Biochemist: What surface does this antibody Fv cover on its target, the Phage-Barnase-EndoU-ColicinE5/D-RelE like nuclease 2 domain-containing protein?

The target sequence is: MIALSRNGITIRLPDERWEHIVERHTILADKQQFVLDTLSKPDRILAGNEGALMALRELEPDRWLVVVYREENEDGFVITAFPTRRINSLNRRQQLWP

The starting antibody is: VH: QVQLQESGPGLVKPSETLSLTCTVSGFSVSSGQYHWVRQAPGKGLEWLGVIMALGKTTYNTPFTSRLTISVDTSKNQFSLKLSSVTAADTAVYYCARNGVFSADHWGQGTLVTVSS VL: EIVLTQSPDFQSVTPKEKVTITCRASQSVKRALHWYQQKPDQSPKLLIKHASTLESGIPSRFSGSGSGTDFTLTINSLEAEDAATYYCQQNLEYPYTFGQGTKLEIK

The predicted pose of the binder on its target:
């Protein structure tokens, strides 16, 4: 699977990575397109650990989808994705966009 | 060290098509956002449109019927075609590469005059 | 479409003075507001990204502030080389738009 990031870079989401994400977060099983849309149309992009990026999009009131990904010169890939209600810890990270 | 360079004819006749090419070095044209911006003499900057990976484009509203932006990955170039030009299209045309949090890179600009 | 309105259009300034240029957006652009400098016959040069982040290689006398609809570019202790036209630009949403420009001249 592929989505364009907000930077216009192709981000890969391999089937094995998707299966792992759904195993850990079963609420995401029917939300594959929303995960891809979070990469292309995020509400916010935050700095992650060790050069990773975190795309955030509101999934439902007071619950956010976080997609952790990495960009490289030609393409990038999804590291993980998870839902969260803990917006305060995310707000402490450096916001890269907007 | 990303570098961009515009090329193309400096003179175009009214009703014809303005065609410019931007040669990109130091980065793959198939990755990131690649823009065209123009500036009429003595006027401000006007965003024309963008092309990004997979050939996805977005054009500024007044130009949707006349403007085409395309990419040639084998030459690491992207191009602008603006059809049915008039004197109002006389401007310096810039190509640029930027992301929302990447370093900004601009070409030097090329003047295109629309005149009989 | 998001309209950016700069103030002033033109300012004649004395070296070493503090200069303030404003940009007002017709709707919130959050922090997706950037400042460019353009000298005659040159391409635009990015100074400030994301409202307040100084671009690499830009002198520290330049600073930016604001969020939402009201933004400010400040030049502390103007240098002669700062004579140029300054533009704000938003990239929150398409079409990307520029302010009309502010021309600074040295007295």
């Amino acid at each position: 699977m592929i989505a364009l990031s907000r930077n216009g870079i192709t981000i890969r989401l391999p089937d094995e990575r998707w299966e792992h994400i759904v195993e850990r977060h079963t609420i995401l099983a029917d939300k594959q397109q929303f995960v891809l849309d979070t990469l292309s149309k995020p509400d916010r992009i935050l700095a992650g650990n060790e050069g990773a990026l975190m795309a955030l999009r509101e999934l439902e009131p007071d619950r956010w989808l976080v997609v952790v990904y990495r960009e490289e010169n030609e393409d990038g890939f999804v590291i993980t994705a998870f839902p969260t209600r803990r917006i305060n810890s995310l707000n402490r990270r450096q916001q890269l966009w907007p | 060290q990303v570098q961009l360079q515009e090329s193309g004819p400096g003179l175009v006749k009214p009703s014809e098509t303005l065609s410019l090419t931007c040669t990109v070095s130091g980065f793959s044209v198939s990755s990131g956002q690649y823009h065209w911006v123009r500036q009429a003499p003595g006027k401000g900057l006007e965003w024309l449109g963008v092309i990004m990976a997979l050939g996805k484009t977005t054009y500024n509203t007044p130009f949707t019927s006349r403007l085409t932006i395309s990419v040639d990955t084998s030459k690491n170039q992207f191009s602008l075609k603006l059809s049915s030009v008039t004197a109002a299209d006389t401007a310096v045309y810039y190509c640029a590469r930027n992301g929302v949090f990447s370093a900004d890179h601009w070409g030097q600009g090329t003047l295109v005059t629309v005149s009989s | 479409e998001i309209v950016l309105t700069q103030s002033p259009d033109f300012q004649s300034v004395t070296p070493k003075e503090k200069v303030t240029i404003t940009c007002r957006a017709s709707q919130s652009v959050k922090r997706a507001l950037h400042w460019y400098q353009q000298k005659p016959d040159q391409s635009p040069k990015l100074l400030i990204k994301h409202a307040s982040t100084l671009e690499s290689g830009i002198p520290s006398r330049f600073s930016g502030s604001g969020s939402g609809t009201d933004f400010t570019l400040t030049i502390n202790s103007l240098e002669a080389e700062d004579a140029a036209t300054y533009y704000c630009q938003q990239n929150l949403e398409y079409p990307y738009t520029f302010g009309q420009g502010t021309k600074l001249e040295i007295k």

Structural biologist: The heavy chain covers the target's strand and loop from L4 to G8, plus loop residues N73 and E74. Both antibody chains meet target R6 and the loop spanning L96 to P98. All structures and binding outcomes here are predictions from modeled complexes, not measurements. Antibody residues are labelled heavy or light and numbered sequentially along each chain.

Biochemist: The first round is heavy L54Y/V100M. The leucine rests against target L4, while the valine touches target R6 and W97 and hydrogen-bonds through its backbone to N7. Does this hurt binding?

Structural biologist: Yes, predicted binding suffers badly, and the variant cannot be placed reliably. The larger side chains may crowd the interface, but neither can be singled out.

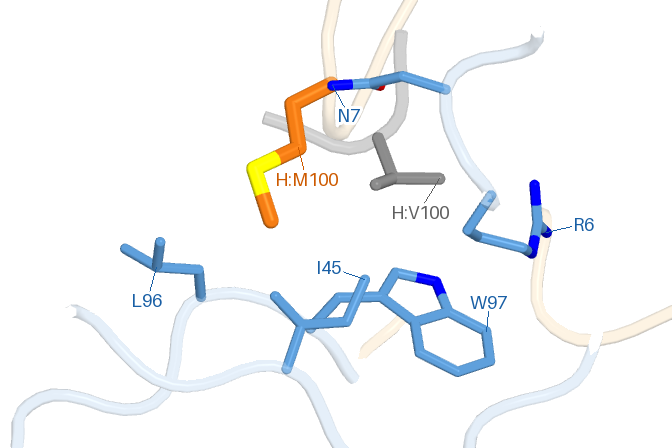
Heavy V100M laid onto the earlier pose near target R6, N7 and W97, with the old side chain gray, the new orange and the target blue. In every panel, a dashed line is a polar contact in that particular model; only those that persist from model to model count as bonds in the text.

Biochemist: In heavy M52T/A53E, the original methionine touches target L4 and G8, and the alanine shares a backbone hydrogen bond with G8. Does the variant bind less or more avidly?

Structural biologist: Far less avidly, by prediction, with no dependable binding geometry. Lost hydrophobic contact or a poorly accommodated charge could be responsible.

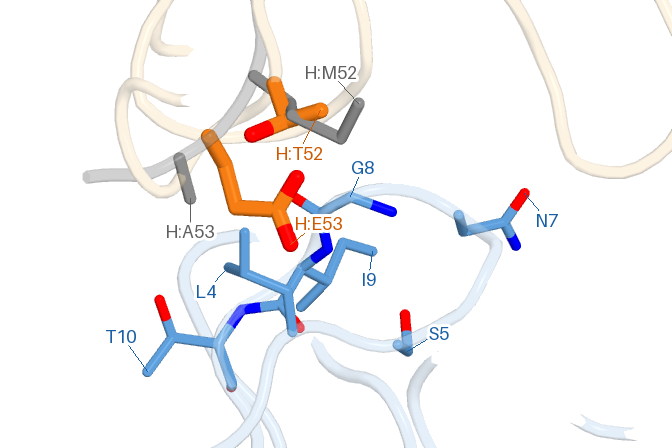
Heavy M52T/A53E laid onto the earlier pose near target L4, G8 and I9.

Biochemist: How is binding affected by heavy L54A, which shortens the leucine lying against target L4?

Structural biologist: Very negatively in the model, which finds no convincing pose. Alanine probably cannot reach far enough to cover that hydrophobic patch on the strand.

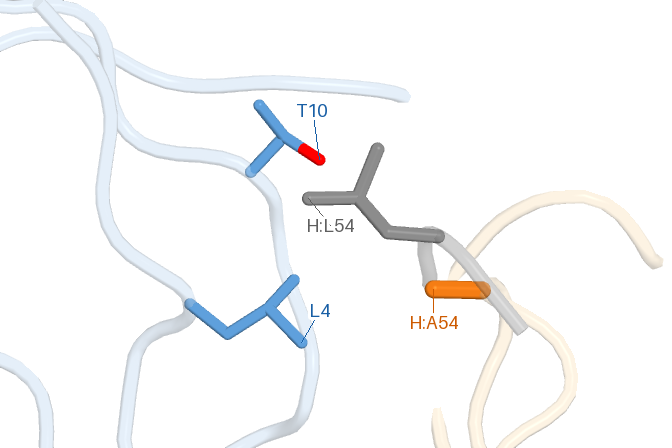
Heavy L54A beside target L4 and T10.

Biochemist: Light Y94 has no consistent target contact. Would swapping the parent sequence for light Y94Q improve our hit?

Structural biologist: No, it is a predicted setback, and the pose becomes uncertain. Direct contacts don't explain it, though the ring might support its own loop.

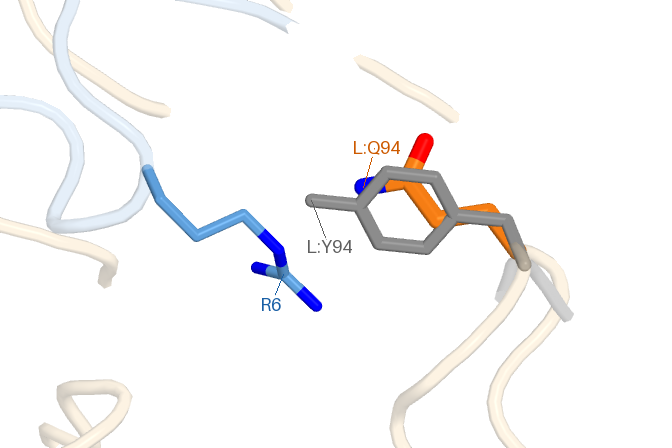
Light Y94Q with target R6.

Biochemist: Light A32 just grazes target W97 and P98. What is light A32I likely to do to binding?

Structural biologist: It is expected to diminish it sharply. No trustworthy complex emerges, perhaps because a branched side chain needs more room than this site offers.

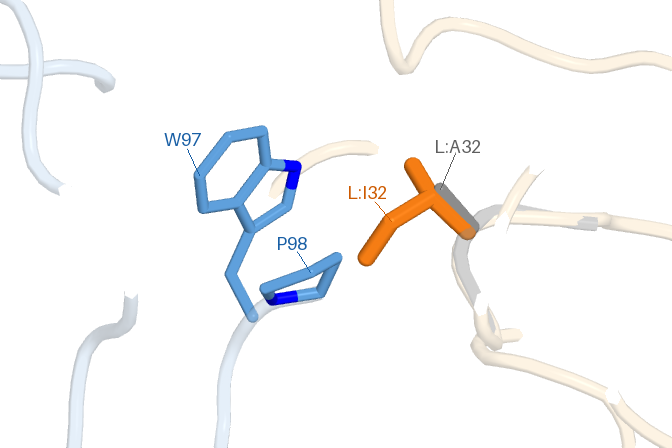
Light A32I laid onto the earlier pose beside target W97 and P98.

Biochemist: Next is heavy S28G/F101I. The serine brushes target E74, and the phenylalanine nestles among target N7, I45, L53, L96 and W97. Does the pair hurt binding?

Structural biologist: Yes, the computed loss is large, and the placement is unresolved. Removing the ring from that mostly hydrophobic pocket is a plausible cause, although glycine could also loosen the first heavy loop.

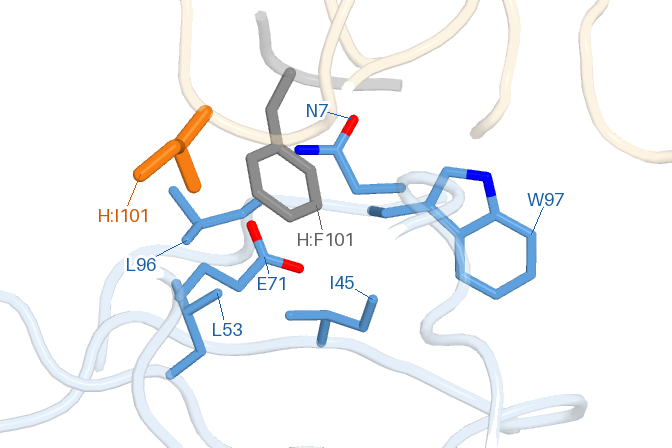
Heavy F101I among target I45, L53, L96 and W97.

Biochemist: Heavy F101L changes only that pocket residue. Is binding less or more avid than with the parent sequence?

Structural biologist: Much less avid, the prediction says, again without a settled pose. Leucine is hydrophobic too, so the pocket seems to need the size and flat face of the ring.

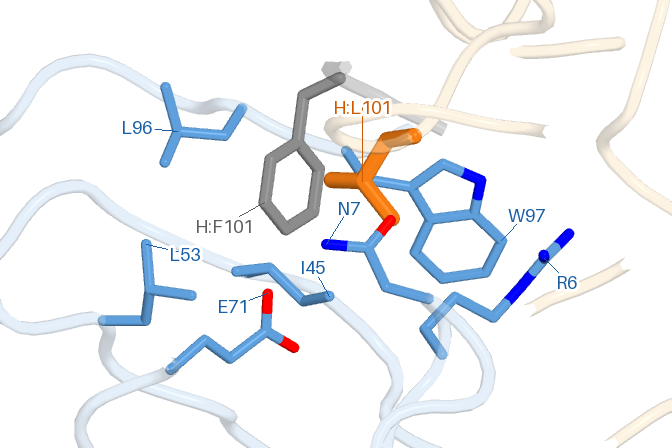
Heavy F101L among target N7, I45, L96 and W97.

Biochemist: Heavy M52I/V100G replaces the methionine on target L4 and G8 and the valine against target R6 and W97. How is binding affected?

Structural biologist: Predicted binding falls steeply, leaving no reliable contacts to inspect. Branched isoleucine may fit less well than flexible methionine, or glycine may make the third heavy loop too mobile.

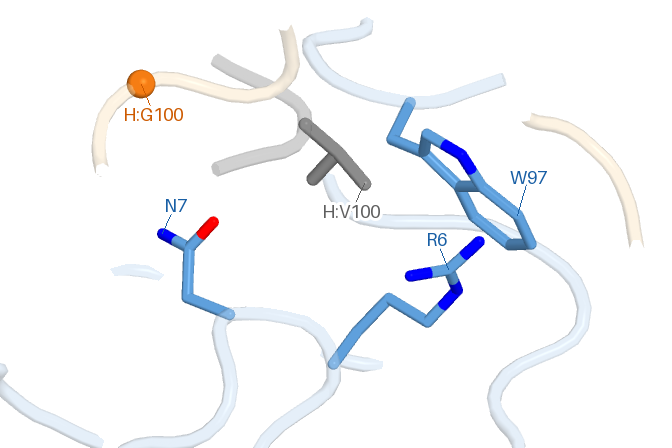
Heavy V100G laid onto the earlier pose near target R6, N7 and W97.

Biochemist: Now take heavy S31F with light Y94D. The serine hydrogen-bonds to the backbone of target N73 and E74, while the tyrosine has no regular target partner. Would this swap improve our hit?

Structural biologist: No, it is a major predicted setback, with no clear binding mode. Phenylalanine cannot supply serine's hydroxyl bonds, and losing the light-chain ring may add to the cost.

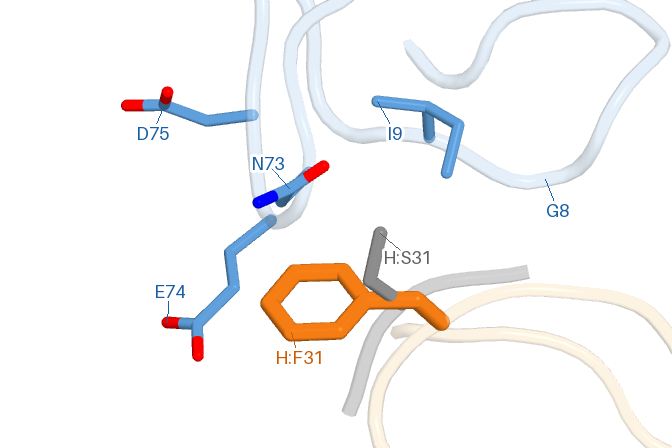
Heavy S31F near target N73, E74 and D75.

Biochemist: Heavy V100N replaces the valine that touches target R6 and W97 and bonds through its backbone to N7. What is the likely effect?

Structural biologist: It is predicted to enhance binding, and this becomes the parent sequence. The asparagine only brushes target N7, but heavy Q33 and F101 gain backbone hydrogen bonds to that residue. Heavy F101 also picks up target R6 while leaving L53. The benefit appears to come from neighbors settling differently against the target loop.

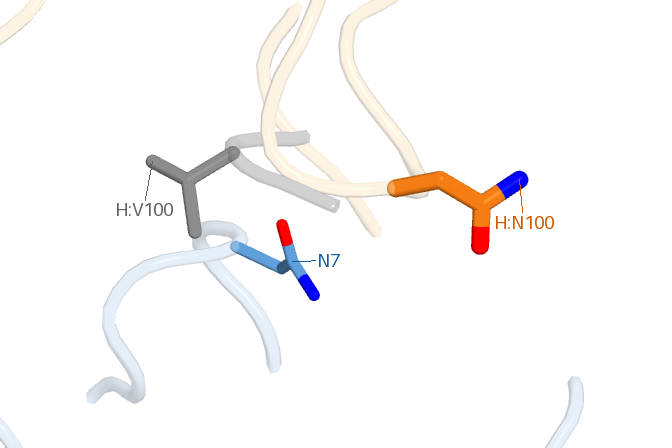
Heavy V100N beside target N7, with the old binder laid onto the new pose.

Biochemist: Light R31 skims target Q95 and P98. Does light R31K hurt binding?

Structural biologist: No, modeled binding is essentially unchanged. Lysine keeps the positive charge and a glancing contact with target P98, which may suffice at this edge. The change is not carried forward.

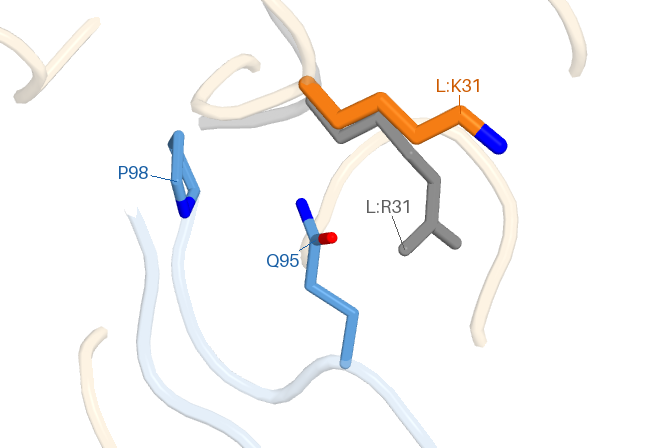
Light R31K near target Q95 and P98.

Biochemist: Consider heavy K56I with light Y94F. The lysine lies against target L4, and the tyrosine has no persistent target contact. Less or more avid than the parent sequence?

Structural biologist: More avid, by prediction, and both changes are kept. Isoleucine only grazes target L4, phenylalanine makes no lasting target contact, and light L92 gains a backbone hydrogen bond to target R6. Keeping a ring while dropping its hydroxyl might help position that light loop, but neither change is isolated.

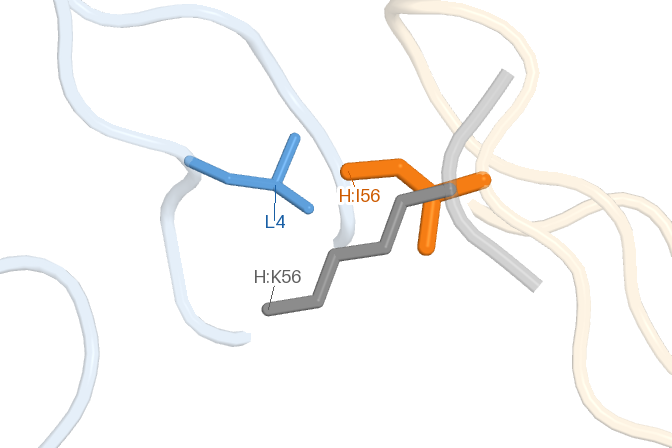
Heavy K56I beside target L4.

Biochemist: In heavy Q33G/R97Q, the original glutamine lies against target N7 and bonds to the backbone of R6 and N7, while the arginine just reaches target I9. How does binding respond?

Structural biologist: Very negatively, as computed. Glycine retains only the backbone bond to target N7, and the new glutamine has no stable target contact. Heavy S28 and S31 also lose bonds to target N73. Some packing appears elsewhere, but apparently too little to offset a weakened hydrogen-bond network.

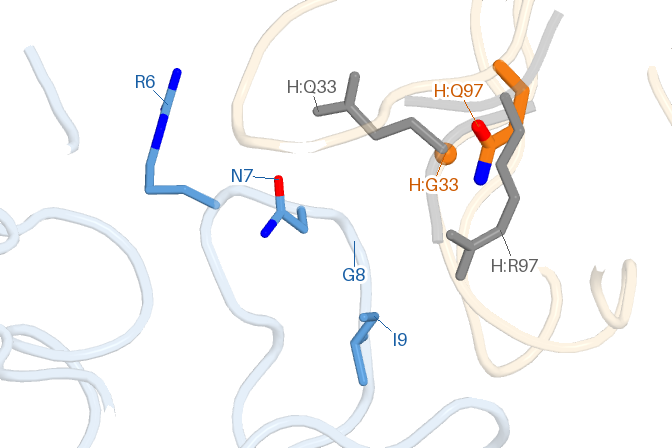
Heavy Q33G/R97Q with target R6, N7, G8 and I9.

Biochemist: Heavy G32 pairs backbone to backbone with target G8. Would heavy G32Y improve on the parent sequence?

Structural biologist: No, the model shows a large setback. Tyrosine keeps that bond and adds contact with target N7 and I9, but heavy Q33 loses its hold on target N7, and heavy S28 its bond to target N73. The ring probably displaces its neighbors.

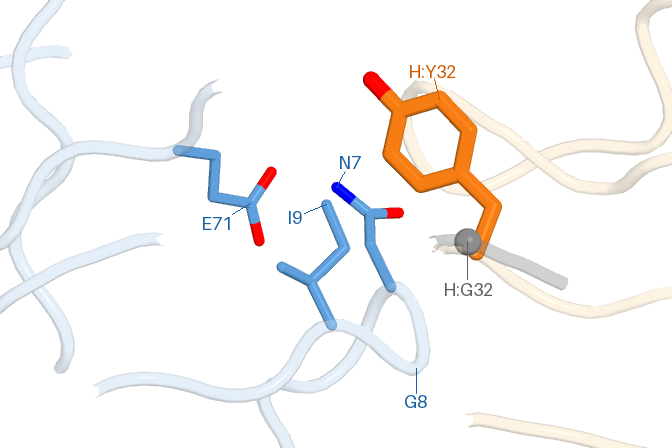
Heavy G32Y near target N7, G8 and I9.

Biochemist: Next is heavy G99A/F101N. The glycine brushes target N7, and the phenylalanine contacts target R6, N7, I45, L96 and W97, with a backbone bond to N7. What is likely to happen?

Structural biologist: Binding is expected to drop greatly. Alanine makes no consistent contact, and asparagine only skims target N7, L96 and W97. Light H50 leaves target L96, and light L92 loses its bond to target R6. An underfilled pocket is the likeliest reason, though the alanine may contribute.

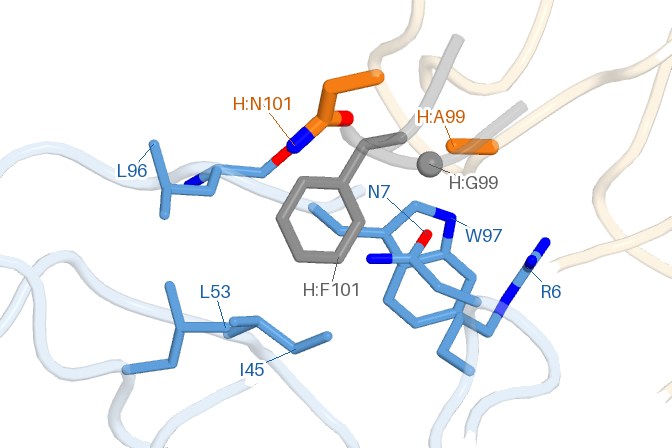
Heavy G99A/F101N among target N7, I45, L96 and W97.

Biochemist: Heavy F101T with light L92V replaces that same ring, plus a leucine that touches target W97 and P98 and bonds through its backbone to R6. Does this hurt binding?

Structural biologist: Yes, severely in the prediction, which yields no credible arrangement. Both side chains shrink, so they may cover target W97 poorly, but their effects cannot be separated.

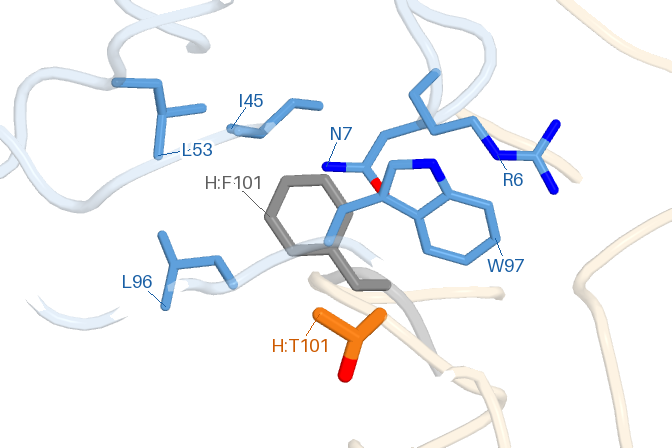
Heavy F101T laid onto the earlier pose among target I45, L96 and W97.

Biochemist: Now heavy A103I comes with light H50G. The alanine has no regular target contact, and the histidine leans on target L96. Does the variant bind less or more avidly?

Structural biologist: More avidly, according to the model, so both changes join the parent sequence. Neither new residue contacts the target consistently, but heavy N98 gains a hydrogen bond to target N7. That suggests an indirect adjustment of the third heavy loop, from either change or both.

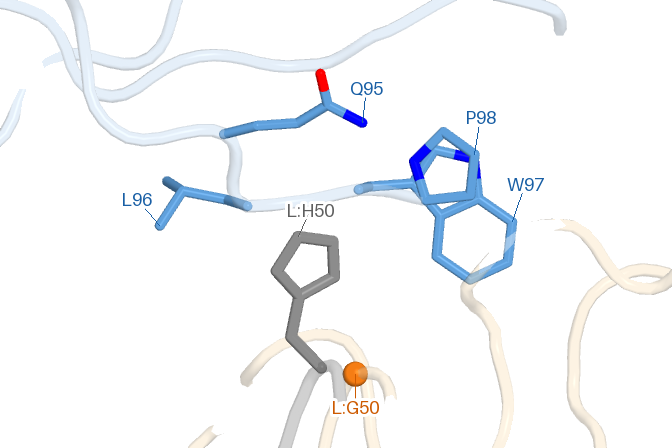
Light H50G near target Q95, L96, W97 and P98.

Biochemist: How is binding affected by heavy G32Y with light N91A? The glycine bonds to the backbone of target G8, while the asparagine touches target W97 and bonds through its backbone to R6.

Structural biologist: Predicted binding is far weaker. Alanine keeps the bond but loses target W97. Tyrosine meets target N7 and I9 without the G8 bond, while heavy F27, S28 and S31 lose contacts at target N73 and E74. The tyrosine could explain this, given how it fares alone.

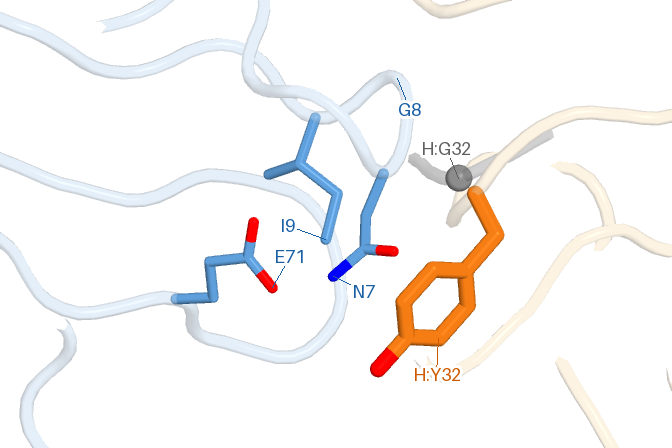
Heavy G32Y with target N7, G8, I9 and E71.

Biochemist: Which design comes out best overall?

Structural biologist: The one carrying heavy K56I/V100N/A103I and light H50G/Y94F. Its predicted binding is far better than the starting antibody's, and its interface is modeled with confidence.

Its sequence is: VH: QVQLQESGPGLVKPSETLSLTCTVSGFSVSSGQYHWVRQAPGKGLEWLGVIMALGITTYNTPFTSRLTISVDTSKNQFSLKLSSVTAADTAVYYCARNGNFSIDHWGQGTLVTVSS VL: EIVLTQSPDFQSVTPKEKVTITCRASQSVKRALHWYQQKPDQSPKLLIKGASTLESGIPSRFSGSGSGTDFTLTINSLEAEDAATYYCQQNLEFPYTFGQGTKLEIK

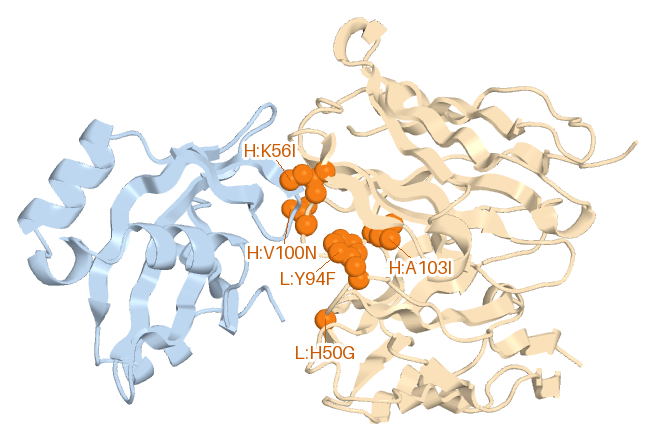
The whole final complex, with the target pale blue, the binder pale orange and side chains that differ from the start as orange spheres.

Biochemist: So what does this target want from a binder?

Structural biologist: The predictions favor phenylalanine at heavy 101, filling the pocket lined by target I45, L96 and W97, where even leucine falls well short. They also favor hydrogen bonds, many through backbone, to target R6, N7 and G8. These come from heavy G32, Q33, A53, N98, G99 and F101 and light N91 and L92. On the flanks, heavy S28 and S31 supply small polar partners for target N73 and E74, while hydrophobic heavy M52 and L54 cover target L4 and I2.

Positions with little direct contact seem to matter too. The models prefer asparagine to valine at heavy 100 and, more tentatively, a ring at light 94. Heavy I56 with light F94, and heavy I103 with light G50, are supported only as pairs. The predictions argue against cutting heavy L54 down to alanine, adding bulk at heavy G32 or light A32, and gaining contact at the expense of the hydrogen bonds around target N7 and N73.